The starting design is a nanobody modelled against a GLPGLI family protein from Flavobacteriaceae.

Target: MKSVFFPLLLFISTSIAAQINKGAFDDYIYFINQNRPTYEGVEGTPYLSESFTPAMIDNFKDVVYIKFNAFADNIEFKKPDDDVAILSMEKDYRFKLLDGQNTQYEIHDYINAKGATKRTFFKKIGGGEDFTLFLKHNVKYTPKKMATSGFEQNQPAKFTKIRDTYYIGQPKEDYTNLVAIPSRKKEISTFFDKKSKTMLQFIKKEKLKLDNEDDLVKIFKFYWSED

Starting nanobody: QVQLQESGGGLVQAGGSLRLSCAVSGSIFYPYIFGWYRQAPGKQREFVASIIGEDRTNYRDSVKGRFTISRDNAKNTVYLQMNSLKPEDTAVYYCNAQPLLLPKDAEKYRYWGQGTQVTVSS

Modelled complex:
């Protein structure tokens, strides 16, 4: 079943393709050329926007057109020849969208709910001197489902936007690992550790909501206000 | 809140191996950094290794390639595998936990075990 030629061909092909597919734009915008995979036949979209959005990347002088993929956790961009490539996620790029709202995104490492270290893009919300609040977009993929009776229709594969997750980072730690803010009351009390009683009393007294961005900013400003 | 208990120390000849264990009571939270520190007599406590989450590790240069930190969430345990031990590795080894989100008084929120002695004879 397995042949020596199959493994050897795969190694040679992947090595050569990887080297050919990498590139850099003005020695600053690093990317991998994308093969033409599509989400053909899939309902919904993994993208935050259906079209490319103009953005400034860090202090790069040119506008770049980008598309955020919240399922694959990557960023597509248009090269000058209108071909599409995937932006390298190894550099800590910062994005200012030219969308009239000055929306900002940043690439960061984070620790997911299972404790694994991952890397993706986050919407920058705001914060204070001691912290920055970020938002992670989440998209669920549901595989194609075949009908099991004559009264059903096949269900196509589907992307579904699901609840966004708040993350918090510390400027003093150079945002090295963003931490998910729990959305459940029992989990958030454990999250505060020794400050749990004080924090829950503050949240209750001020009637703050865990799904409100301004309230989360108030909560974490209080967290760092005193020991 | 987190309590830490080290084990696995002892006497070993140079070139030998030991595996230290740190039992974590309570729940292991993903918001903690776990680490190993050591203190030789008359010296300040020094960093040895740390682990964030399941897989992000950092090491003191002098132990890199010889020591491996790991964790087992099912057993609520953090490990330090020590290979190719040298006499200069002789110290009391401490397990440490601290929150990822450090409050202003960070020392108040760092947790320490009681330590385990490692002695490497020449």
């Amino acid at each position: 079943m397995k042949s020596v030629f199959f493994p050897l061909l795969l190694f040679i092909s992947t090595s050569i393709a990887a080297q050919i597919n990498k590139g850099a734009f003005d020695d600053y915008i690093y990317f991998i050329n994308q093969n033409r995979p599509t989400y053909e036949g899939v309902e919904g979209t993994p993208y935050l926007s259906e079209s490319f959005t103009p953005a400034m990347i860090d202090n790069f002088k040119d506008v770049v057109y980008i598309k955020f993929n919240a399922f694959a956790d990557n960023i597509e961009f248009k090269k000058p020849d209108d071909d599409v490539a995937i932006l390298s996620m190894e550099k800590d790029y910062r994005f200012k969208l030219l969308d009239g709202q000055n929306t900002q995104y940043e690439i960061h490492d984070y620790i997911n709910a299972k404790g694994a270290t991952k890397r993706t893009f986050f919407k920058k919300i705001g914060g204070g001197e001691d912290f920055t609040l970020f938002l992670k977009h989440n998209v669920k993929y549901t595989p194609k489902k075949m009908a099991t009776s004559g009264f059903e229709q096949n269900q196509p594969a589907k992307f579904t936007k699901i609840r966004d997750t708040y993350y918090i980072g510390q400027p003093k730690e150079d945002y090295t690992n963003l931490v998910a803010i729990p959305s459940r009351k029992k989990e958030i009390s454990t999250f505060f550790d020794k400050k749990s009683k004080t924090m829950l009393q503050f949240i209750k007294k001020e009637k703050l909501k865990l799904d409100n961005e301004d309230d989360l900013v108030k909560i974490f400003k209080f967290y760092w206000s005193e020991d | 809140q987190v309590q830490l208990q080290e084990s696995g120390g002892g006497l070993v000849q140079a070139g030998g191996s030991l595996r230290l264990s740190c039992a974590v009571s309570g729940s292991i939270f993903y918001p903690y950094i776990f680490g190993w520190y050591r203190q030789a007599p008359g010296k300040q406590r020094e960093f040895v290794a740390s682990i964030i989450g399941e897989d992000r590790t950092n090491y003191r240069d002098s132990v890199k390639g010889r020591f491996t930190i790991s964790r087992d969430n099912a057993k609520n345990t953090v490990y330090l595998q020590m290979n190719s031990l040298k006499p200069e590795d002789t110290a009391v080894y401490y397990c440490n936990a601290q929150p990822l989100l450090l409050p202003k008084d960070a020392e108040k929120y760092r947790y320490w075990g009681q330590g385990t002695q490692v002695t490497v004879s020449s």

Residues are numbered sequentially along each chain, without an antibody numbering scheme. The nanobody's CDR1 lies against target Val179, Thr190 and Asp193, while CDR2 meets the strands carrying target Asp109, Ile111 and Thr117. CDR3 reaches target Ile168, Phe191 and Trp224 and runs past target Lys194. All structures and binding effects here are predictions, not experimental findings. Each round alters the template, meaning the best design so far.

Problem: What does p.Gly53Ala do in CDR2?

Solution: It ranks worse. Gly53 only grazes target Ile111 and Gly115, and the variant has no reliable pose, so contacts cannot explain the loss.

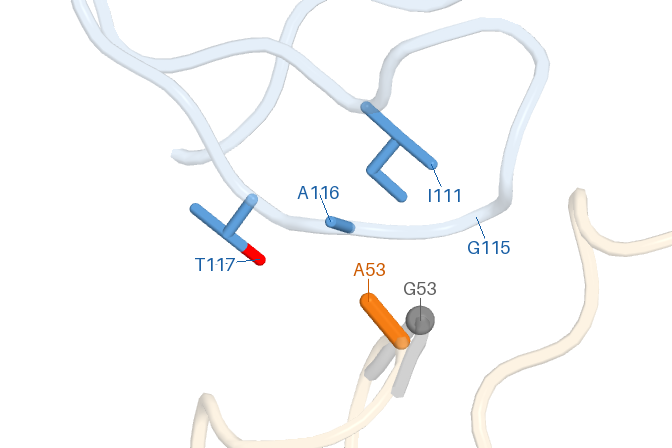
p.Gly53Ala near target Ile111, Gly115, Ala116 and Thr117, with the old side chain gray, the new one orange and target residues blue. Each close-up shows one of several predicted models, with close polar atoms joined by dashes; the description keeps to bonds found in a majority of the models.

Problem: How does p.Leu100Tyr fare in CDR3?

Solution: The modelled interface improves, and this becomes the template. Tyrosine covers target Ile111 and Val179 as leucine does, while neighbouring Leu101 gains target Phe220 and Tyr223, and Pro103 gains target Lys195. The broader ring may seat the loop better on this hydrophobic surface.

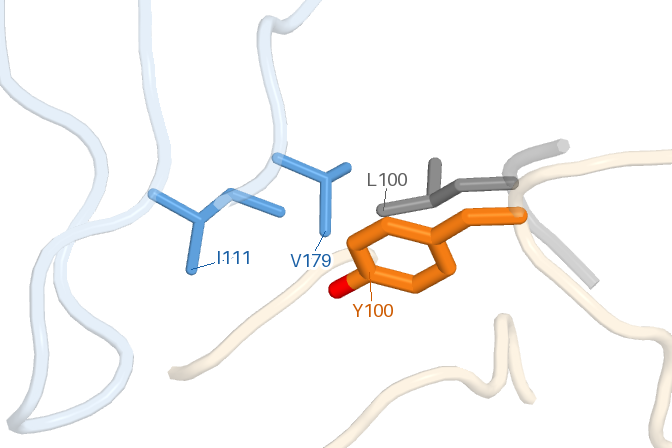
p.Leu100Tyr with target Ile111 and Val179.

Problem: What happens with p.Gly53Ala on this template?

Solution: It scores below the template. Alanine now rests against target Ile111 and Gly115, and Lys104 gains a salt bridge to target Asp130, but Glu54 loses its packing against target Gly115. Perhaps the loop needs glycine's backbone freedom.

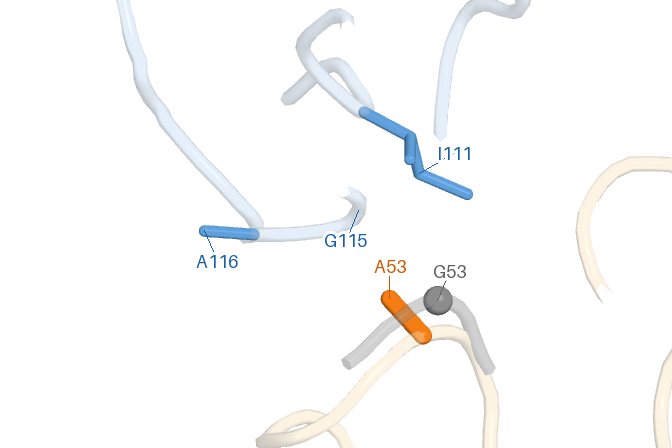
p.Gly53Ala with target Ile111, Gly115 and Ala116.

Problem: Does p.Phe29Ile matter in CDR1?

Solution: The ranking is about level, so the template stays. Phe29 lies against target Lys114 and Gly115 in the template, whereas isoleucine just brushes target Thr190. The ring's contacts seem dispensable.

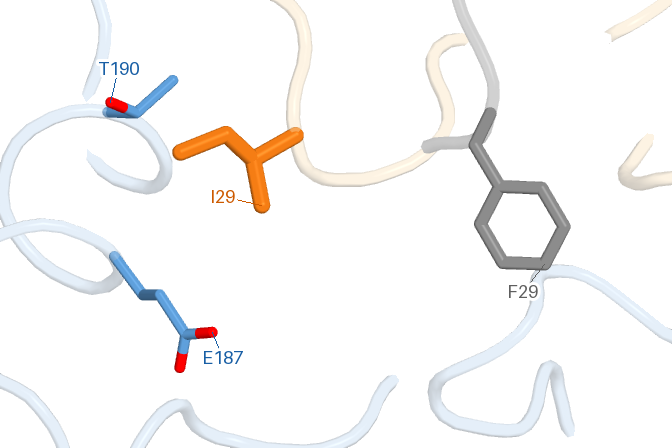
p.Phe29Ile near target Glu187 and Thr190, with the old binder laid onto the new pose.

Problem: What comes of p.Pro31Leu + p.Lys104Arg?

Solution: The pair ranks better and is kept. Leu31 retains proline's contact with target Thr190 but not Phe191, while nearby Ile28 and Tyr30 engage target Glu187. Arg104 stays against target Trp224, adding a hydrogen bond to its backbone and a salt bridge to target Asp130. Arginine's branched tip suits such multiple partners, though neither substitution can be credited alone.

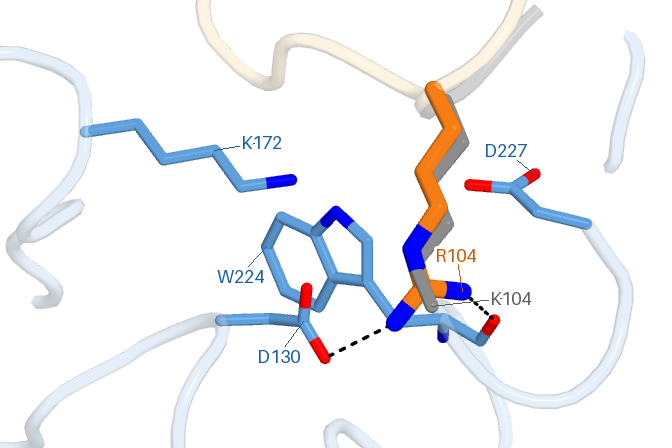
p.Lys104Arg with target Asp130, Lys172, Trp224 and Asp227.

Problem: Where does p.Lys108Ser leave CDR3?

Solution: The design comes out ahead in the prediction and becomes the template. Both residues hydrogen-bond to target Lys194 through their backbone, and Ile28 gains target Lys186. Removing a positive charge near a target lysine plausibly eases repulsion.

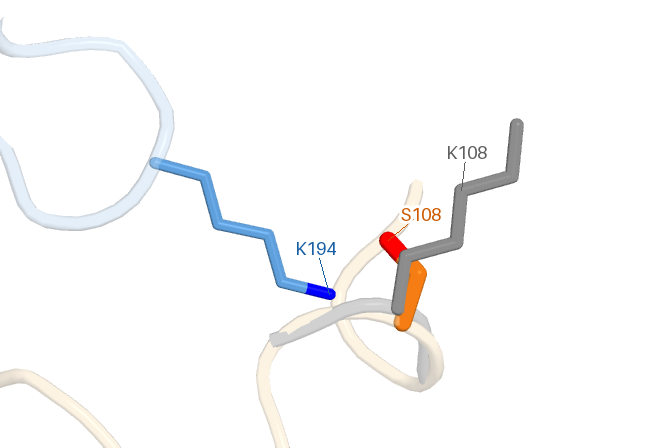
p.Lys108Ser with target Lys194.

Problem: What is the effect of p.Pro99Asn in CDR3?

Solution: The modelled interaction gets much weaker. Proline sits against target Asp193; asparagine instead hydrogen-bonds to the backbone of target Phe191. CDR1 loses its hold on target Lys186 and Glu187, suggesting that proline's rigidity helps position both loops.

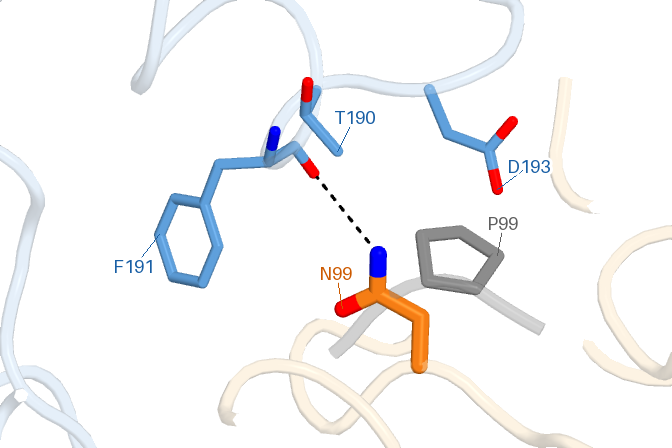
p.Pro99Asn with target Thr190, Phe191 and Asp193.

Problem: How does p.Leu101Phe compare?

Solution: It ranks far worse. Leucine nestles among target Ile168, Phe191, Phe192, Phe220 and Tyr223. Phenylalanine keeps the first two and reaches target Trp224 but loses the rest, and CDR1 again leaves target Lys186 and Glu187. The pocket seems to select for shape as well as hydrophobicity.

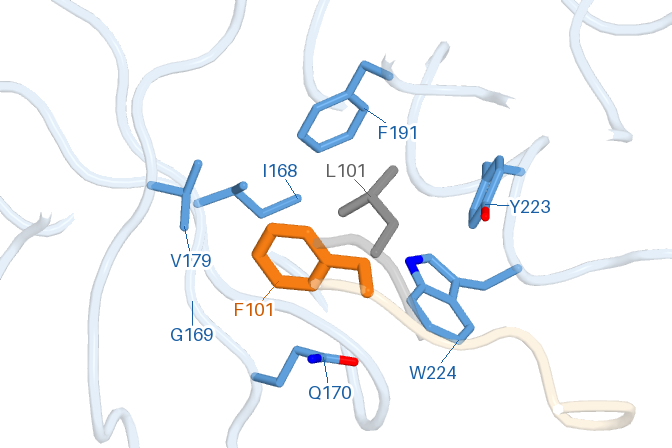
p.Leu101Phe with target Ile168, Gly169, Gln170, Val179, Phe191, Tyr223 and Trp224.

Problem: What follows from p.Ile33Val + p.Gly53Ala + p.Tyr109Phe?

Solution: The design falls behind in the prediction. The shorter Val33 loses isoleucine's contact with target Tyr175. Ala53, like glycine, barely meets the target, and Phe109 preserves tyrosine's packing along target Asp193, Lys194 and Lys195. Ala53 is a suspect given its earlier rounds, but the blame cannot be apportioned.

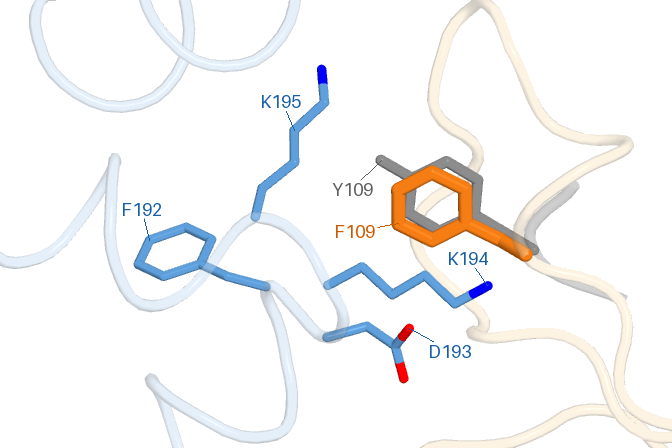
p.Tyr109Phe with target Phe192, Asp193, Lys194 and Lys195.

Problem: What about p.Tyr32Trp + p.Tyr111Ile?

Solution: The modelled interface deteriorates sharply. Both tyrosines hydrogen-bond to target Asp193. Trp32 merely leans on it and loses target Thr190, while Ile111 of the binder makes no lasting contact. Depriving the carboxylate of these partners is a likely cost, though the substitutions are not separated.

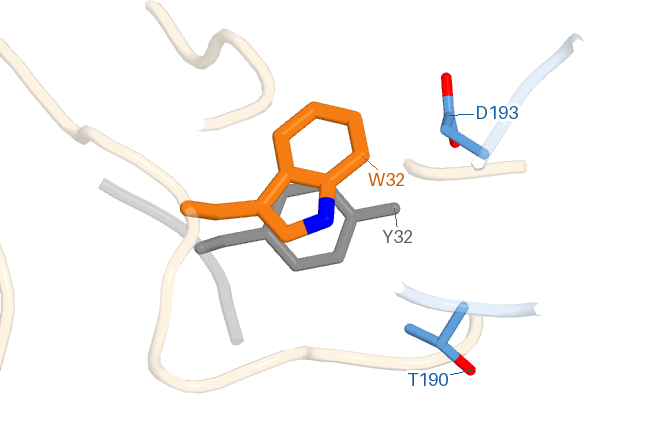
p.Tyr32Trp with target Thr190 and Asp193.

Problem: How does p.Ser27Thr + p.Leu102Ile + p.Tyr111His perform?

Solution: It scores above the template and replaces it. Thr27, like serine, only skims target Thr190. Ile102 keeps the backbone hydrogen bonds to target Gln170 and Trp224 but loses target Tyr175. His111 gives up target Lys194 yet preserves the hydrogen bond to target Asp193. Arg104 gains a salt bridge to target Asp227, which may help, but no single substitution is isolated.

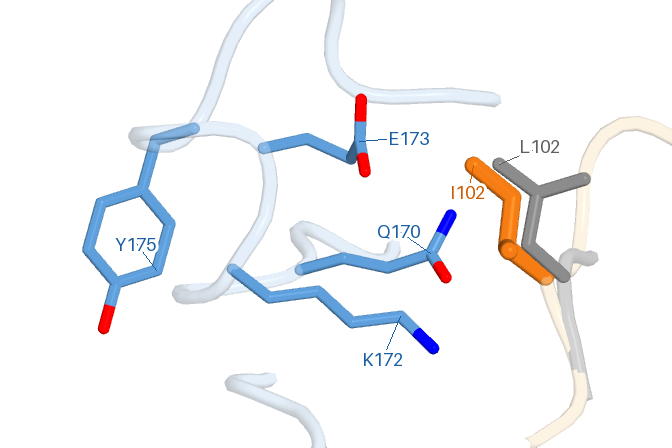
p.Leu102Ile with target Gln170, Lys172, Glu173 and Tyr175.

Problem: What does p.Leu101Lys do?

Solution: It scores far below the template, with no trustworthy pose. Leucine occupies the largely aromatic pocket, where burying a charge would probably be costly.

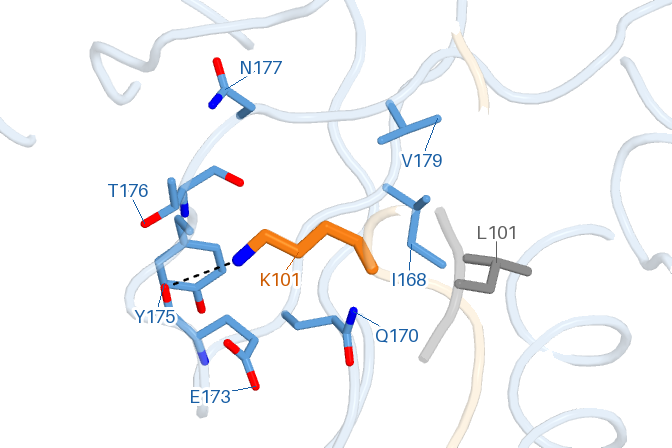
p.Leu101Lys with target Ile168, Gln170, Glu173, Tyr175, Thr176, Asn177 and Val179.

Problem: Where does p.Tyr100Asp + p.Pro103Ser + p.Tyr109Gly land?

Solution: It comes out far behind in the prediction, and its placement is uncertain. The template's Tyr100 covers target Ile111 and Val179, Tyr109 lines target Asp193 to Lys195, and Pro103 makes only glancing contacts. Losing both rings and a proline plausibly removes packing and rigidity together.

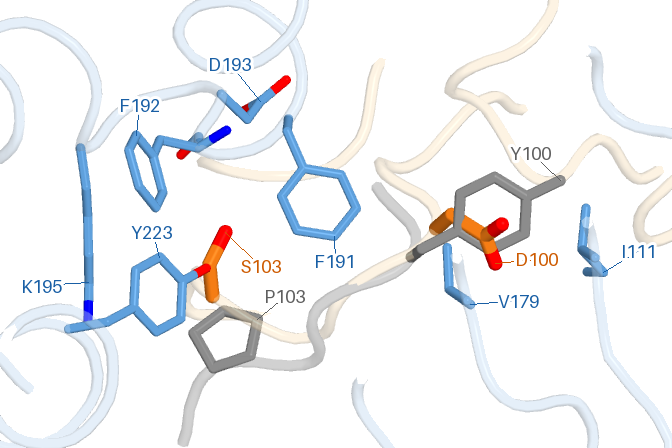
p.Tyr100Asp + p.Pro103Ser, laid onto the earlier design's pose, with target Ile111, Val179, Phe191, Phe192, Asp193, Lys195 and Tyr223.

Problem: Does p.Glu54Asp shift the result in CDR2?

Solution: The prediction is essentially unchanged, and the template stands. Aspartate loses glutamate's packing against target Gly115 and Ala116 but keeps the backbone-to-backbone hydrogen bond with Gly115. Side-chain length apparently matters little here.

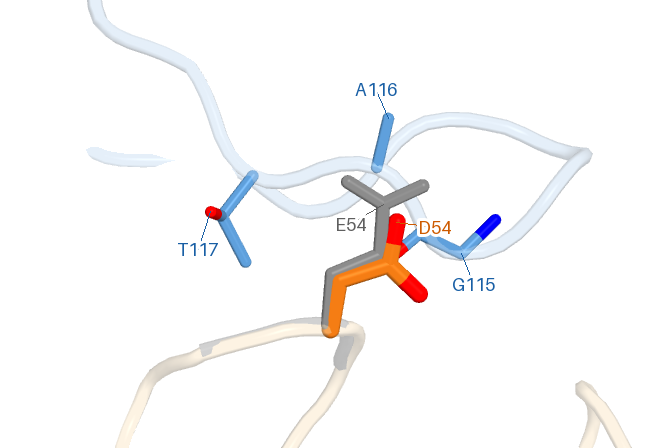
p.Glu54Asp with target Gly115, Ala116 and Thr117.

Problem: How is p.Tyr32His received?

Solution: The modelled interaction weakens greatly. Histidine still hydrogen-bonds to target Asp193 but lacks tyrosine's packing against it and target Thr190. Leu101 also loses target Phe192, and Arg104 its salt bridge to target Asp227. The hydrogen bond alone seems insufficient.

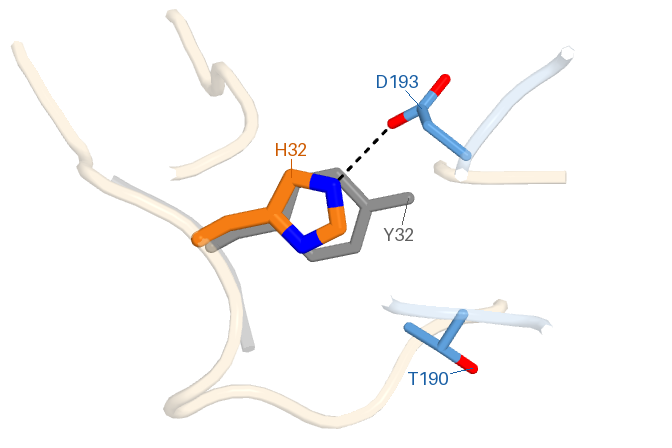
p.Tyr32His with target Thr190 and Asp193.

Problem: What results from p.Ile102Thr + p.Arg104Ile?

Solution: The pair ranks much worse. Thr102 loses the backbone hydrogen bonds to target Gln170 and Trp224. Ile104, being uncharged, forfeits the salt bridges to target Asp130 and Asp227 and only grazes target Lys195. CDR3 appears to lose its anchoring, though either substitution could be responsible.

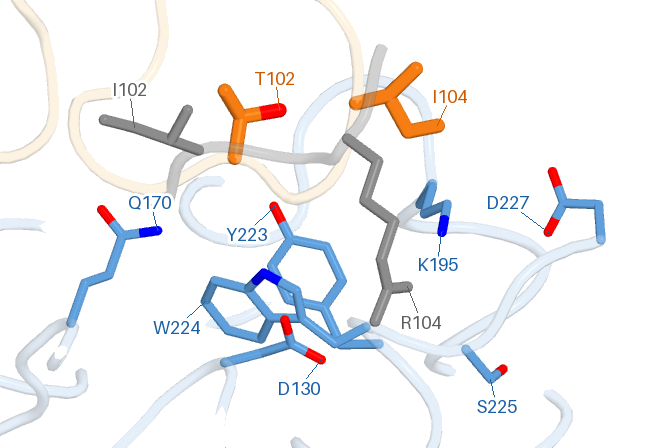
p.Ile102Thr + p.Arg104Ile with target Asp130, Gln170, Lys195, Tyr223, Trp224, Ser225 and Asp227.

The best design overall carries p.Ser27Thr + p.Pro31Leu + p.Leu100Tyr + p.Leu102Ile + p.Lys104Arg + p.Lys108Ser + p.Tyr111His. It ranks far better than the start, with a confidently predicted interface.

Final nanobody: QVQLQESGGGLVQAGGSLRLSCAVSGTIFYLYIFGWYRQAPGKQREFVASIIGEDRTNYRDSVKGRFTISRDNAKNTVYLQMNSLKPEDTAVYYCNAQPYLIPRDAESYRHWGQGTQVTVSS

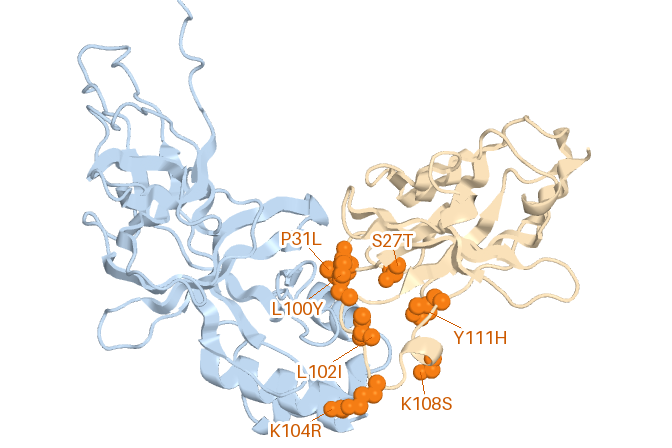
The final complex, with the target pale blue, the binder pale orange and side chains that differ from the start as orange spheres.

The predictions favor a CDR3 with proline at 99, tyrosine at 100 over target Ile111 and Val179, and leucine at 101 in the aromatic pocket. They also favor an aliphatic residue at 102 whose backbone bonds to target Gln170 and Trp224, arginine at 104 between target Asp130 and Asp227, and small, neutral serine at 108 beside target Lys194. Around target Asp193, the preferred binder residues are tyrosine at 32, a hydrogen-bonding ring such as histidine at 111 and, less certainly, an aromatic at 109. Binder positions 29 and 54 tolerate the conservative changes tried. The models argue against alanine in place of Gly53, asparagine at 99, a larger ring or a charge at 101, histidine at 32, and combinations that strip CDR3 of its rings or salt bridges.